# A nanobody against an SH3 domain-containing protein, mutant by mutant

The target was an SH3 domain-containing protein, possibly represented here by a single domain.

Target sequence: MSKYRVIKSSKTDSDNPIVLHKGDKVICIEESSVDGDWAGWIYCKSENNEGWVPKQILNRNDDIGTVLEDYDAREFDIEVDEIIIMNKILNGWIWGTKQYDPLTKGWAPLNHLEEV

Starting nanobody (VHH) sequence: AVQLQASGGGFVQPGGSLRLSCAASGFKFSVFGFGWFRQAPGKEREFVSAISYNDGRTYYADSVKGRFTISRDNSKNTVYLQMNSLRAEDTATYYCARYPGVGTGLADEPSGYDVWGQGTQVTVSS

Structure prediction before any mutation:
Amino acid sequence: MSKYRVIKSSKTDSDNPIVLHKGDKVICIEESSVDGDWAGWIYCKSENNEGWVPKQILNRNDDIGTVLEDYDAREFDIEVDEIIIMNKILNGWIWGTKQYDPLTKGWAPLNHLEEV
Amino acid sequence: AVQLQASGGGFVQPGGSLRLSCAASGFKFSVFGFGWFRQAPGKEREFVSAISYNDGRTYYADSVKGRFTISRDNSKNTVYLQMNSLRAEDTATYYCARYPGVGTGLADEPSGYDVWGQGTQVTVSS
């Protein structure tokens, strides 16, 4: 798996990120712009919380979305020189684990990272 | 139509104050974060301040901490930047922008913002 070095630190500002499971229904409320680094995100409301979700994991009929795979919007804090083991990249973000803390998973912004 | 309209710029002496406004329309204001950026002639656009959507957490560039205050009024669909103790180096065109993201990891980067307002000019000179 590819490794990324943190070149700029980042702190999360969310205490209750949206968490979805395959098959969940959500209400799709807003969409990010079709262009730019934030393209491909849908603001969704679930039974328990709300947040931005990658449109790749939604099957939408009008304003109702069916979740196609489990999704956790949790970001983790990153500090310069930490190493992130990449699992996947979506819409300018990496979902991965920290090399020296492999039980910690989360999203980190790619533009704070460099591949090593 | 999705719009952000910045206003409130002008000429001010050093040590003076200005309040910028960013009026939003055409989208659900409350689910977006917002930021202010500025650009002086011959310089790159730089981050000034941001405010998140979910908890209203605020962020400031070091150069403006203690002098500038960002706020939002969801009932008026408006973001404000209160600028106090203005200096000549604060002279720039100020832009507001929205970000739809899940966090603030990109809030200090122009690439984290998907819609930008027209600028408003702030000029600080004696």

The site combined aromatic target residues (Trp38, Trp41, Tyr43, Trp52, Trp93) with acidic ones (Asp13, Glu30, Glu75). The binder's CDR1 loop lay by target Glu30, CDR2 approached target Asp13, and CDR3 spread across several tryptophans.

Numbering runs sequentially along each chain and follows no antibody scheme. Every replacement was in the binder, and each mutant was compared with the template, the best design so far. All structures and outcomes were predictions, with no binding experiment behind them.

## 1. p.Asn54Asp and p.Tyr59Arg

In CDR2, Asn54 only grazed target Ser14, and Tyr59 target Asp13. The mutant scored level with the template, which was kept. Arg59 hydrogen-bonded to the backbone of target Lys11, while Asp54 remained peripheral. An added hydrogen bond did not guarantee a better design.

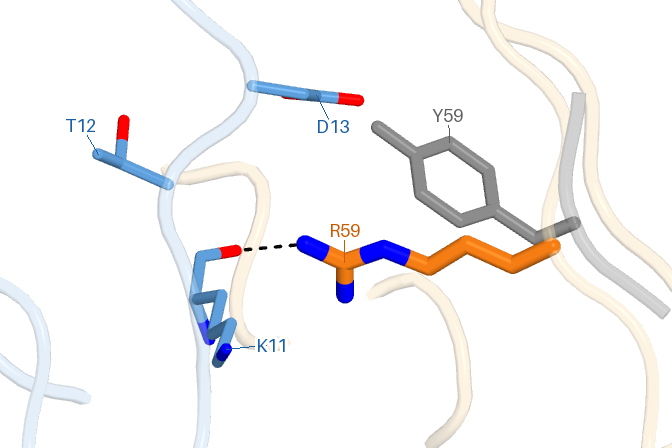
Binder p.Tyr59Arg, with the old side chain gray, the new one orange, and target Lys11, Thr12 and Asp13 blue. The close-ups each come from a single predicted structure, whose polar contacts are dashed; some don't hold up in repeat predictions, and the text doesn't count them.

## 2. p.Gly103Phe and p.Ser111Thr

In CDR3, the Gly103 backbone hydrogen-bonded to target Glu75, and Ser111 to target Asn111. This pair scored about the same as the template and was set aside. Phe103 packed against target Glu75, Trp93 and Trp107, and Thr111 kept serine's bond. Binder Val102 lost contact with target Glu75 and Trp93, so gains and losses may have cancelled.

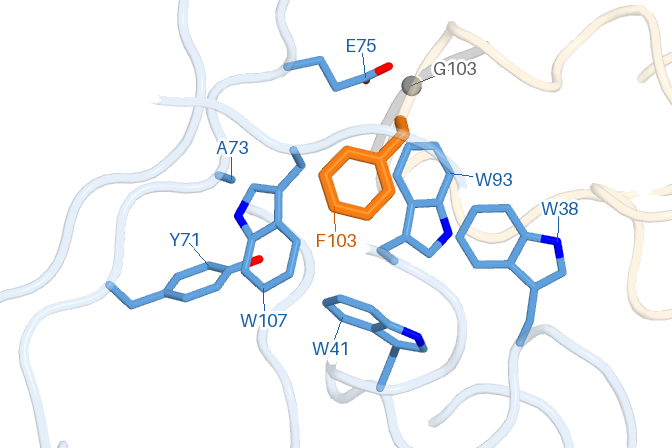
Binder p.Gly103Phe with target Glu75, Trp93 and Trp107.

## 3. p.Phe32Thr and p.Ser111Lys

Phe32 in CDR1 rested on target Glu30 and Trp52, while Ser111 bonded to target Asn111. The mutant scored below the template and was dropped. It could not be placed reliably on the target, so the lost aromatic ring and the long, charged lysine both remained possible causes.

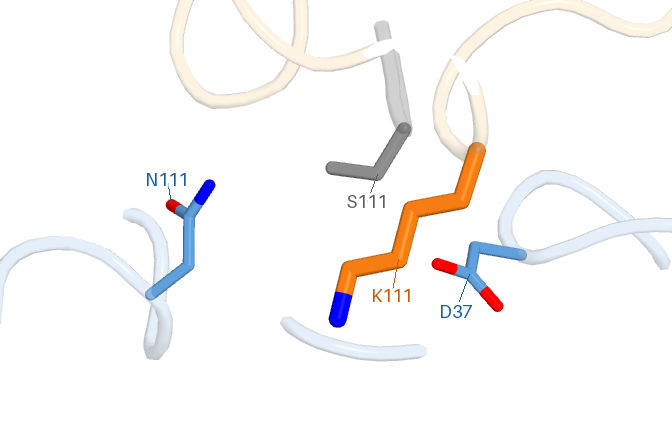
Binder p.Ser111Lys with target Asp37 and Asn111.

## 4. p.Lys28Phe and p.Asn54Ser

Lys28 in CDR1 lay against target Ile29 and Glu30, its backbone bonding to the latter, and Asn54 skimmed target Ser14. The result was a near tie, and the template stayed. Phe28 retained only the contact with target Ile29, and Ser54 brushed target Asp13, suggesting two fairly tolerant positions.

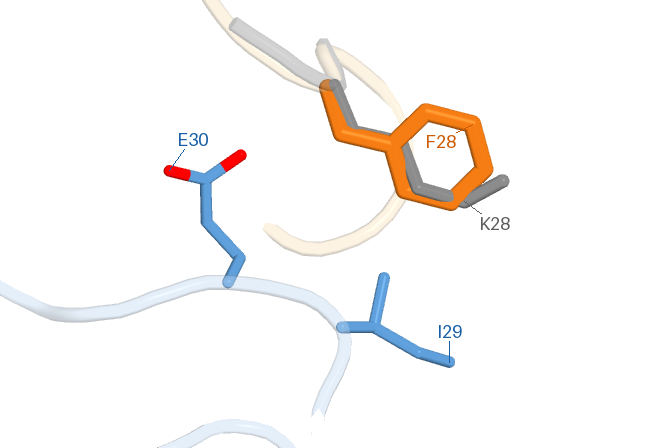
Binder p.Lys28Phe with target Ile29 and Glu30.

## 5. p.Tyr99Lys and p.Gly105Leu

In CDR3, Tyr99 had no lasting partner, and Gly105 lightly touched target Ser10, Glu75, Trp93, Pro109 and His112. Scoring on a par with the template, the mutant was not kept. Leu105 packed against much of that patch, while Lys99 hardly reached target Trp38. Binder Tyr53 lost its packing on target Trp52, perhaps offsetting any gain.

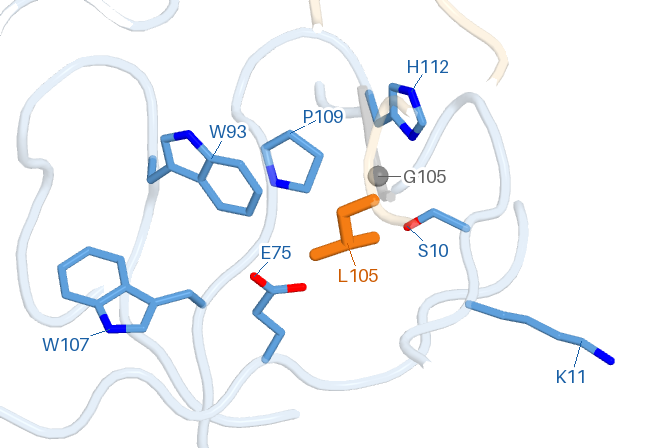
Binder p.Gly105Leu with target Ser10, Lys11, Glu75, Trp93 and Pro109.

## 6. p.Phe32Tyr and p.Ser52Arg

Phe32 sat on target Glu30 and Trp52, and Ser52 in CDR2 just reached target Asp13. The mutant scored above the template and took its place.

Tyr32 preserved the ring's packing and added a hydrogen bond to target Glu30. Arg52 formed salt bridges with target Asp13 and Asp15, and binder Arg57 and Tyr59 also gained polar contacts with that Asp13. A hydroxyl donor and a long, positive side chain both plausibly suited these acidic partners, but their contributions could not be separated.

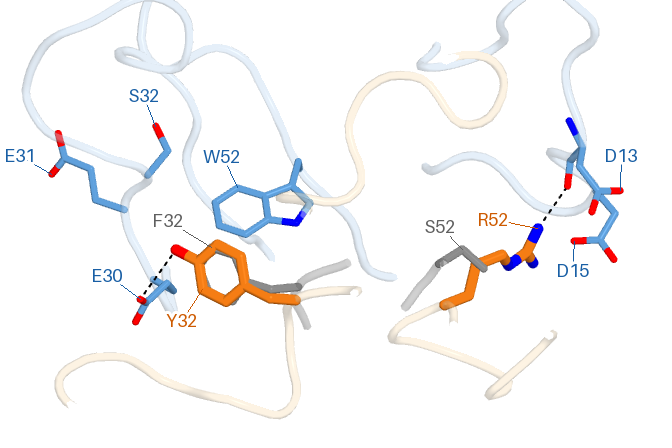
Binder p.Phe32Tyr and p.Ser52Arg with target Asp13, Asp15, Glu30 and Trp52.

## 7. p.Val31Leu and p.Thr104His

Val31 in CDR1 packed against target Glu30 and Tyr43, with a backbone bond to target Trp52. Thr104 in CDR3 hydrogen-bonded to target Thr12, Glu75 and the backbone of Asp13 and Ser14. The pair scored far below the template and was discarded. No dependable bound structure emerged, although either larger side chain might have crowded a close fit.

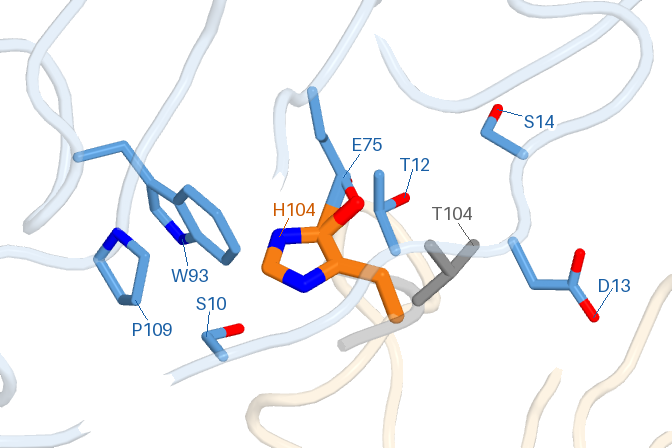
Binder p.Thr104His with target Thr12, Asp13, Ser14 and Glu75.

## 8. p.Gly105Ala

In this template, the Gly105 backbone bonded to target Glu75. With one added methyl group, the mutant scored above the template and succeeded it. Ala105 kept that bond, added another to target Thr12, and packed against target Trp93 and Pro109. The methyl probably filled a small nonpolar space, and alanine may also have steadied the loop, since it allows fewer backbone shapes than glycine.

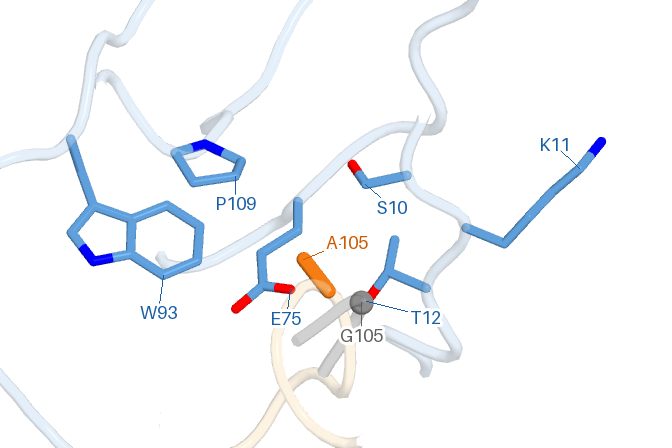
Binder p.Gly105Ala with target Thr12, Glu75, Trp93 and Pro109.

## 9. p.Val31Phe

Val31 still contacted target Glu30, Tyr43 and Trp52. This single replacement scored far below the template and was rejected. There was no trustworthy pose to inspect, but the ring was probably too bulky for valine's place, which also cast suspicion on Leu31 in mutant 7.

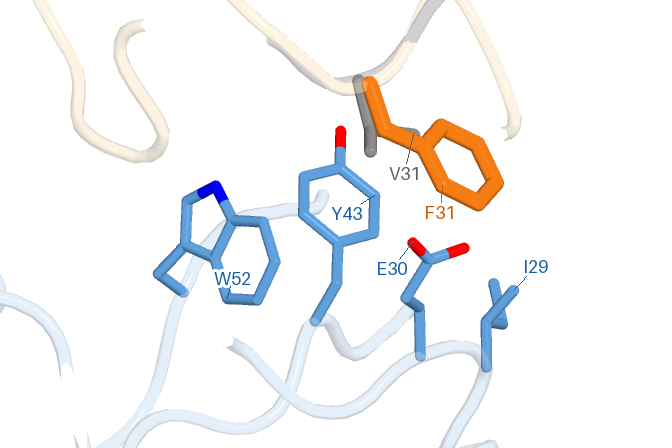
Binder p.Val31Phe with target Glu30, Tyr43 and Trp52.

## 10. p.Lys28Thr and p.Asp114Ser

Lys28 leaned on target Ile29, while Asp114 in CDR3 hydrogen-bonded to target Ser33 and touched target Trp38. The mutant scored roughly even with the template, which remained. Thr28 bonded to target Glu30 through both backbone and side chain, whereas Ser114 let go of target Ser33. One change may have balanced the other.

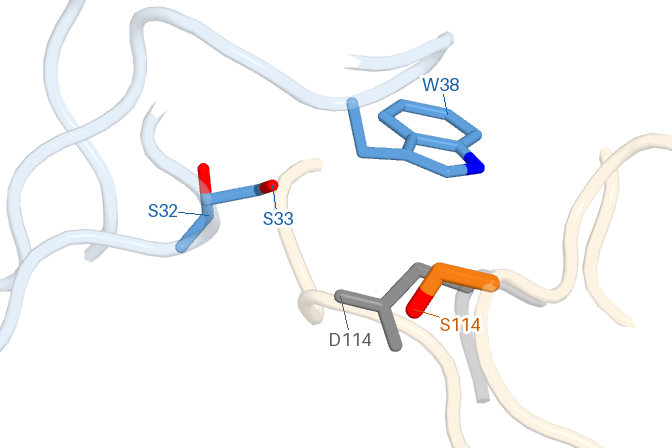
Binder p.Asp114Ser with target Ser32, Ser33 and Trp38.

## 11. p.Gly103Phe

Gly103 now made only glancing contact with target Thr12, Asp13, Ser14 and Glu75. The mutant scored above the template and was carried forward.

Phe103 settled against target Trp41, Ala73, Glu75, Trp93 and Trp107, a largely aromatic patch that probably suited its ring. The same replacement had brought no net gain in mutant 2, where it accompanied p.Ser111Thr on an earlier template. Its value apparently depended on the surrounding sequence.

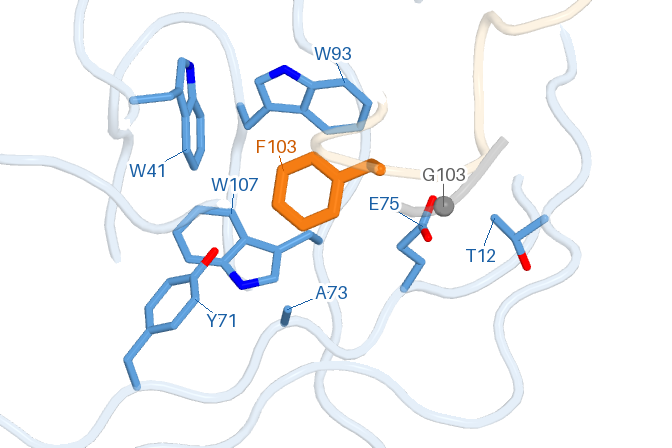
Binder p.Gly103Phe with target Trp41, Ala73, Glu75, Trp93 and Trp107.

## 12. p.Lys28Thr and p.Ala105Gly

Lys28 touched target Ile29, and Ala105 rested on target Trp93 with a backbone bond to target Glu75. This mutant scored far below the template and went no further. Thr28 bonded to target Glu30. Gly105 kept the backbone bond but lost the packing, and binder Arg52 lost its salt bridge to target Asp13. As Thr28 had appeared tolerable in mutant 10, the missing methyl was the likelier cause.

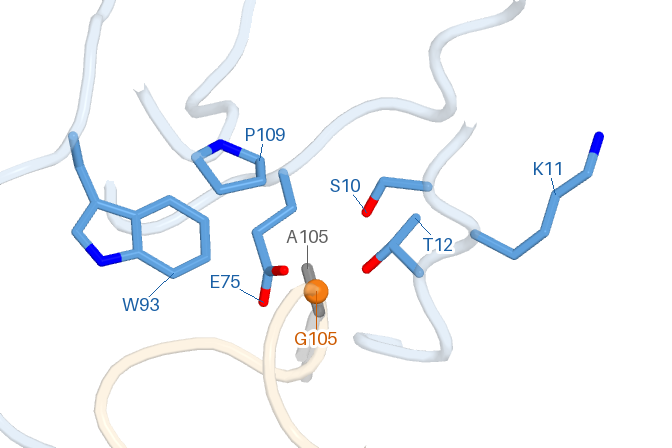
Binder p.Ala105Gly with target Ser10, Glu75 and Trp93.

## 13. p.Val31Tyr and p.Thr104His

Val31 met target Glu30, Tyr43 and Trp52, and Thr104 linked target Glu75 with the backbone of target Asp13. Together the replacements scored below the template, and neither was retained. Tyr31 packed against target Ile29 and Tyr43 but lacked the backbone bond to target Trp52. His104 kept its backbone bond to target Glu75 and lost threonine's side-chain bonds. Both positions seemed to prefer small, branched residues, although His104 was never tested alone.

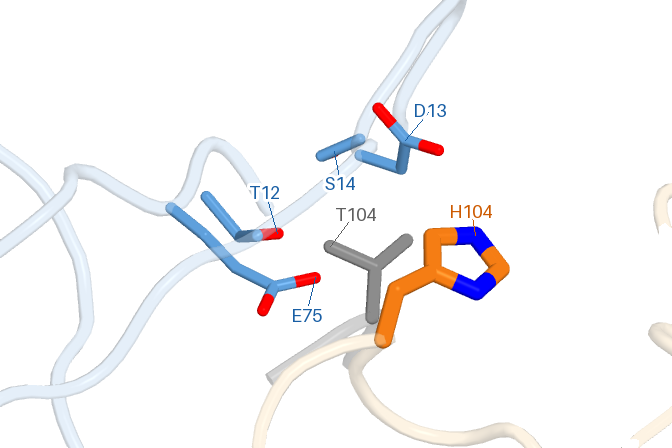
Binder p.Thr104His with target Asp13, Ser14 and Glu75.

## 14. p.Lys28Thr and p.Tyr99Arg

Lys28 lay on target Ile29, and Tyr99 still lacked a stable target contact. Scoring above the template, this mutant replaced it.

Thr28 again hydrogen-bonded to target Glu30, while Arg99 merely brushed target Trp38. Binder Val31 and Pro100 gained packing on target Trp52, and binder Arg52 regained a salt bridge to target Asp15. Threonine may have anchored CDR1, and arginine's charge may have complemented the acidic site, but neither was isolated.

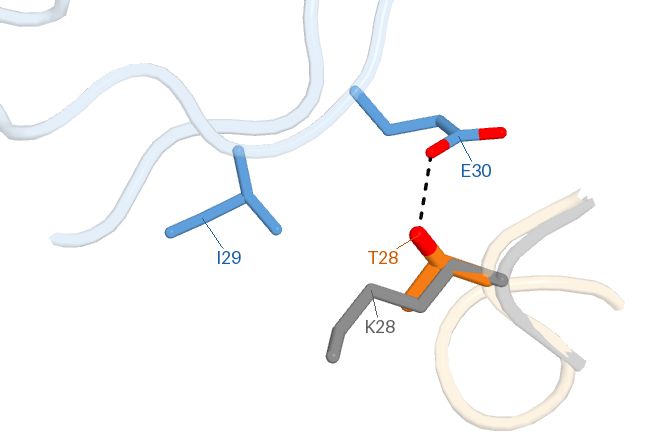
Binder p.Lys28Thr with target Ile29 and Glu30.

## 15. p.Tyr32Val

Tyr32 packed against target Glu30 and Trp52 and hydrogen-bonded to the glutamate. The valine mutant scored far below the template, so tyrosine stayed. Val32 still touched target Trp52 but no longer reached target Glu30. In line with mutant 3, this position appeared to need the reach of an aromatic ring.

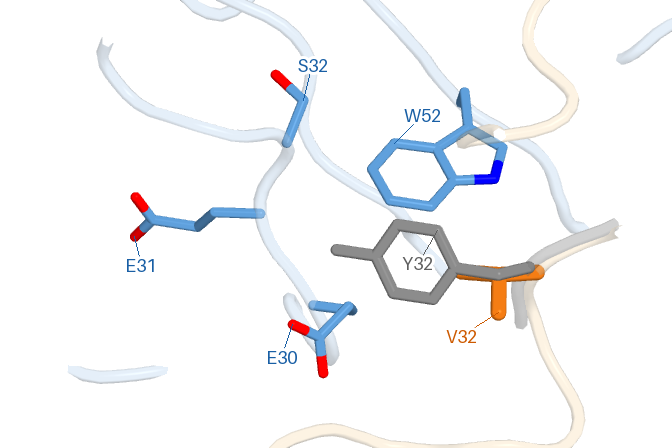
Binder p.Tyr32Val with target Glu30 and Trp52.

## 16. p.Tyr59Arg and p.Asp114Tyr

Tyr59 hydrogen-bonded to target Asp13, while Asp114 bonded to target Ser33 and touched target Trp38. The pair scored far below the template and was not adopted.

Arg59 formed a salt bridge with target Asp13 as binder Arg57 lost its own. Tyr114 bonded to the backbone of target Ser32, but the bonds from binder positions 98 and 114 to target Ser33 disappeared. Arg59 had been tolerated in mutant 1, before Arg52 arrived, so either crowded positive charges or the bulky tyrosine could have been responsible.

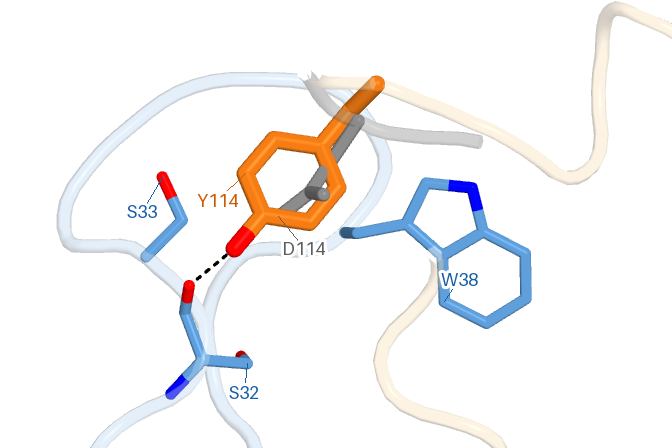
Binder p.Asp114Tyr with target Ser32, Ser33 and Trp38.

## The design and its target

Mutant 14 was the best overall, scoring far above the start with a confidently predicted interface. It carried p.Lys28Thr, p.Phe32Tyr, p.Ser52Arg, p.Tyr99Arg, p.Gly103Phe and p.Gly105Ala.

Final sequence: AVQLQASGGGFVQPGGSLRLSCAASGFTFSVYGFGWFRQAPGKEREFVSAIRYNDGRTYYADSVKGRFTISRDNSKNTVYLQMNSLRAEDTATYYCARRPGVFTALADEPSGYDVWGQGTQVTVSS

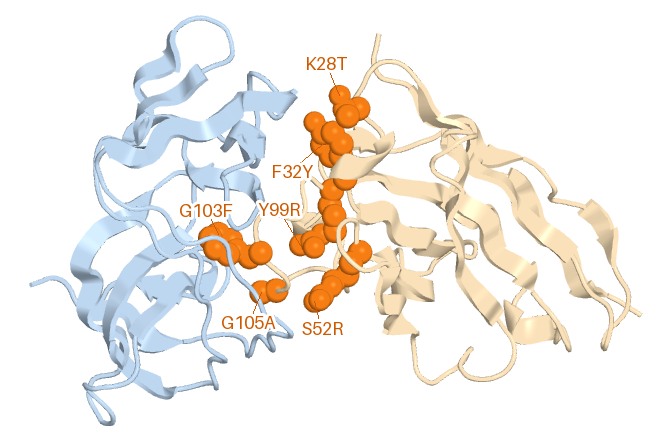
The final complex, with the target pale blue, the binder pale orange, and side chains differing from the start as orange spheres.

The predictions favored a CDR3 with an aromatic ring at 103 and a methyl at 105 against the target's tryptophans, the two gains shown by single replacements, with hydrogen-bonding Thr104 between them. In CDR1 they favored compact Val31 and aromatic Tyr32, with hydroxyls at 28 and 32 facing target Glu30. In CDR2, the preferred design met target Asp13 and Asp15 with positive Arg52 and Arg57.

The predictions argued most clearly against bulk at binder position 31 and a small residue at 32. On the weaker evidence of paired replacements, they also disfavored histidine at 104, glycine at 105, and Arg59 combined with Tyr114.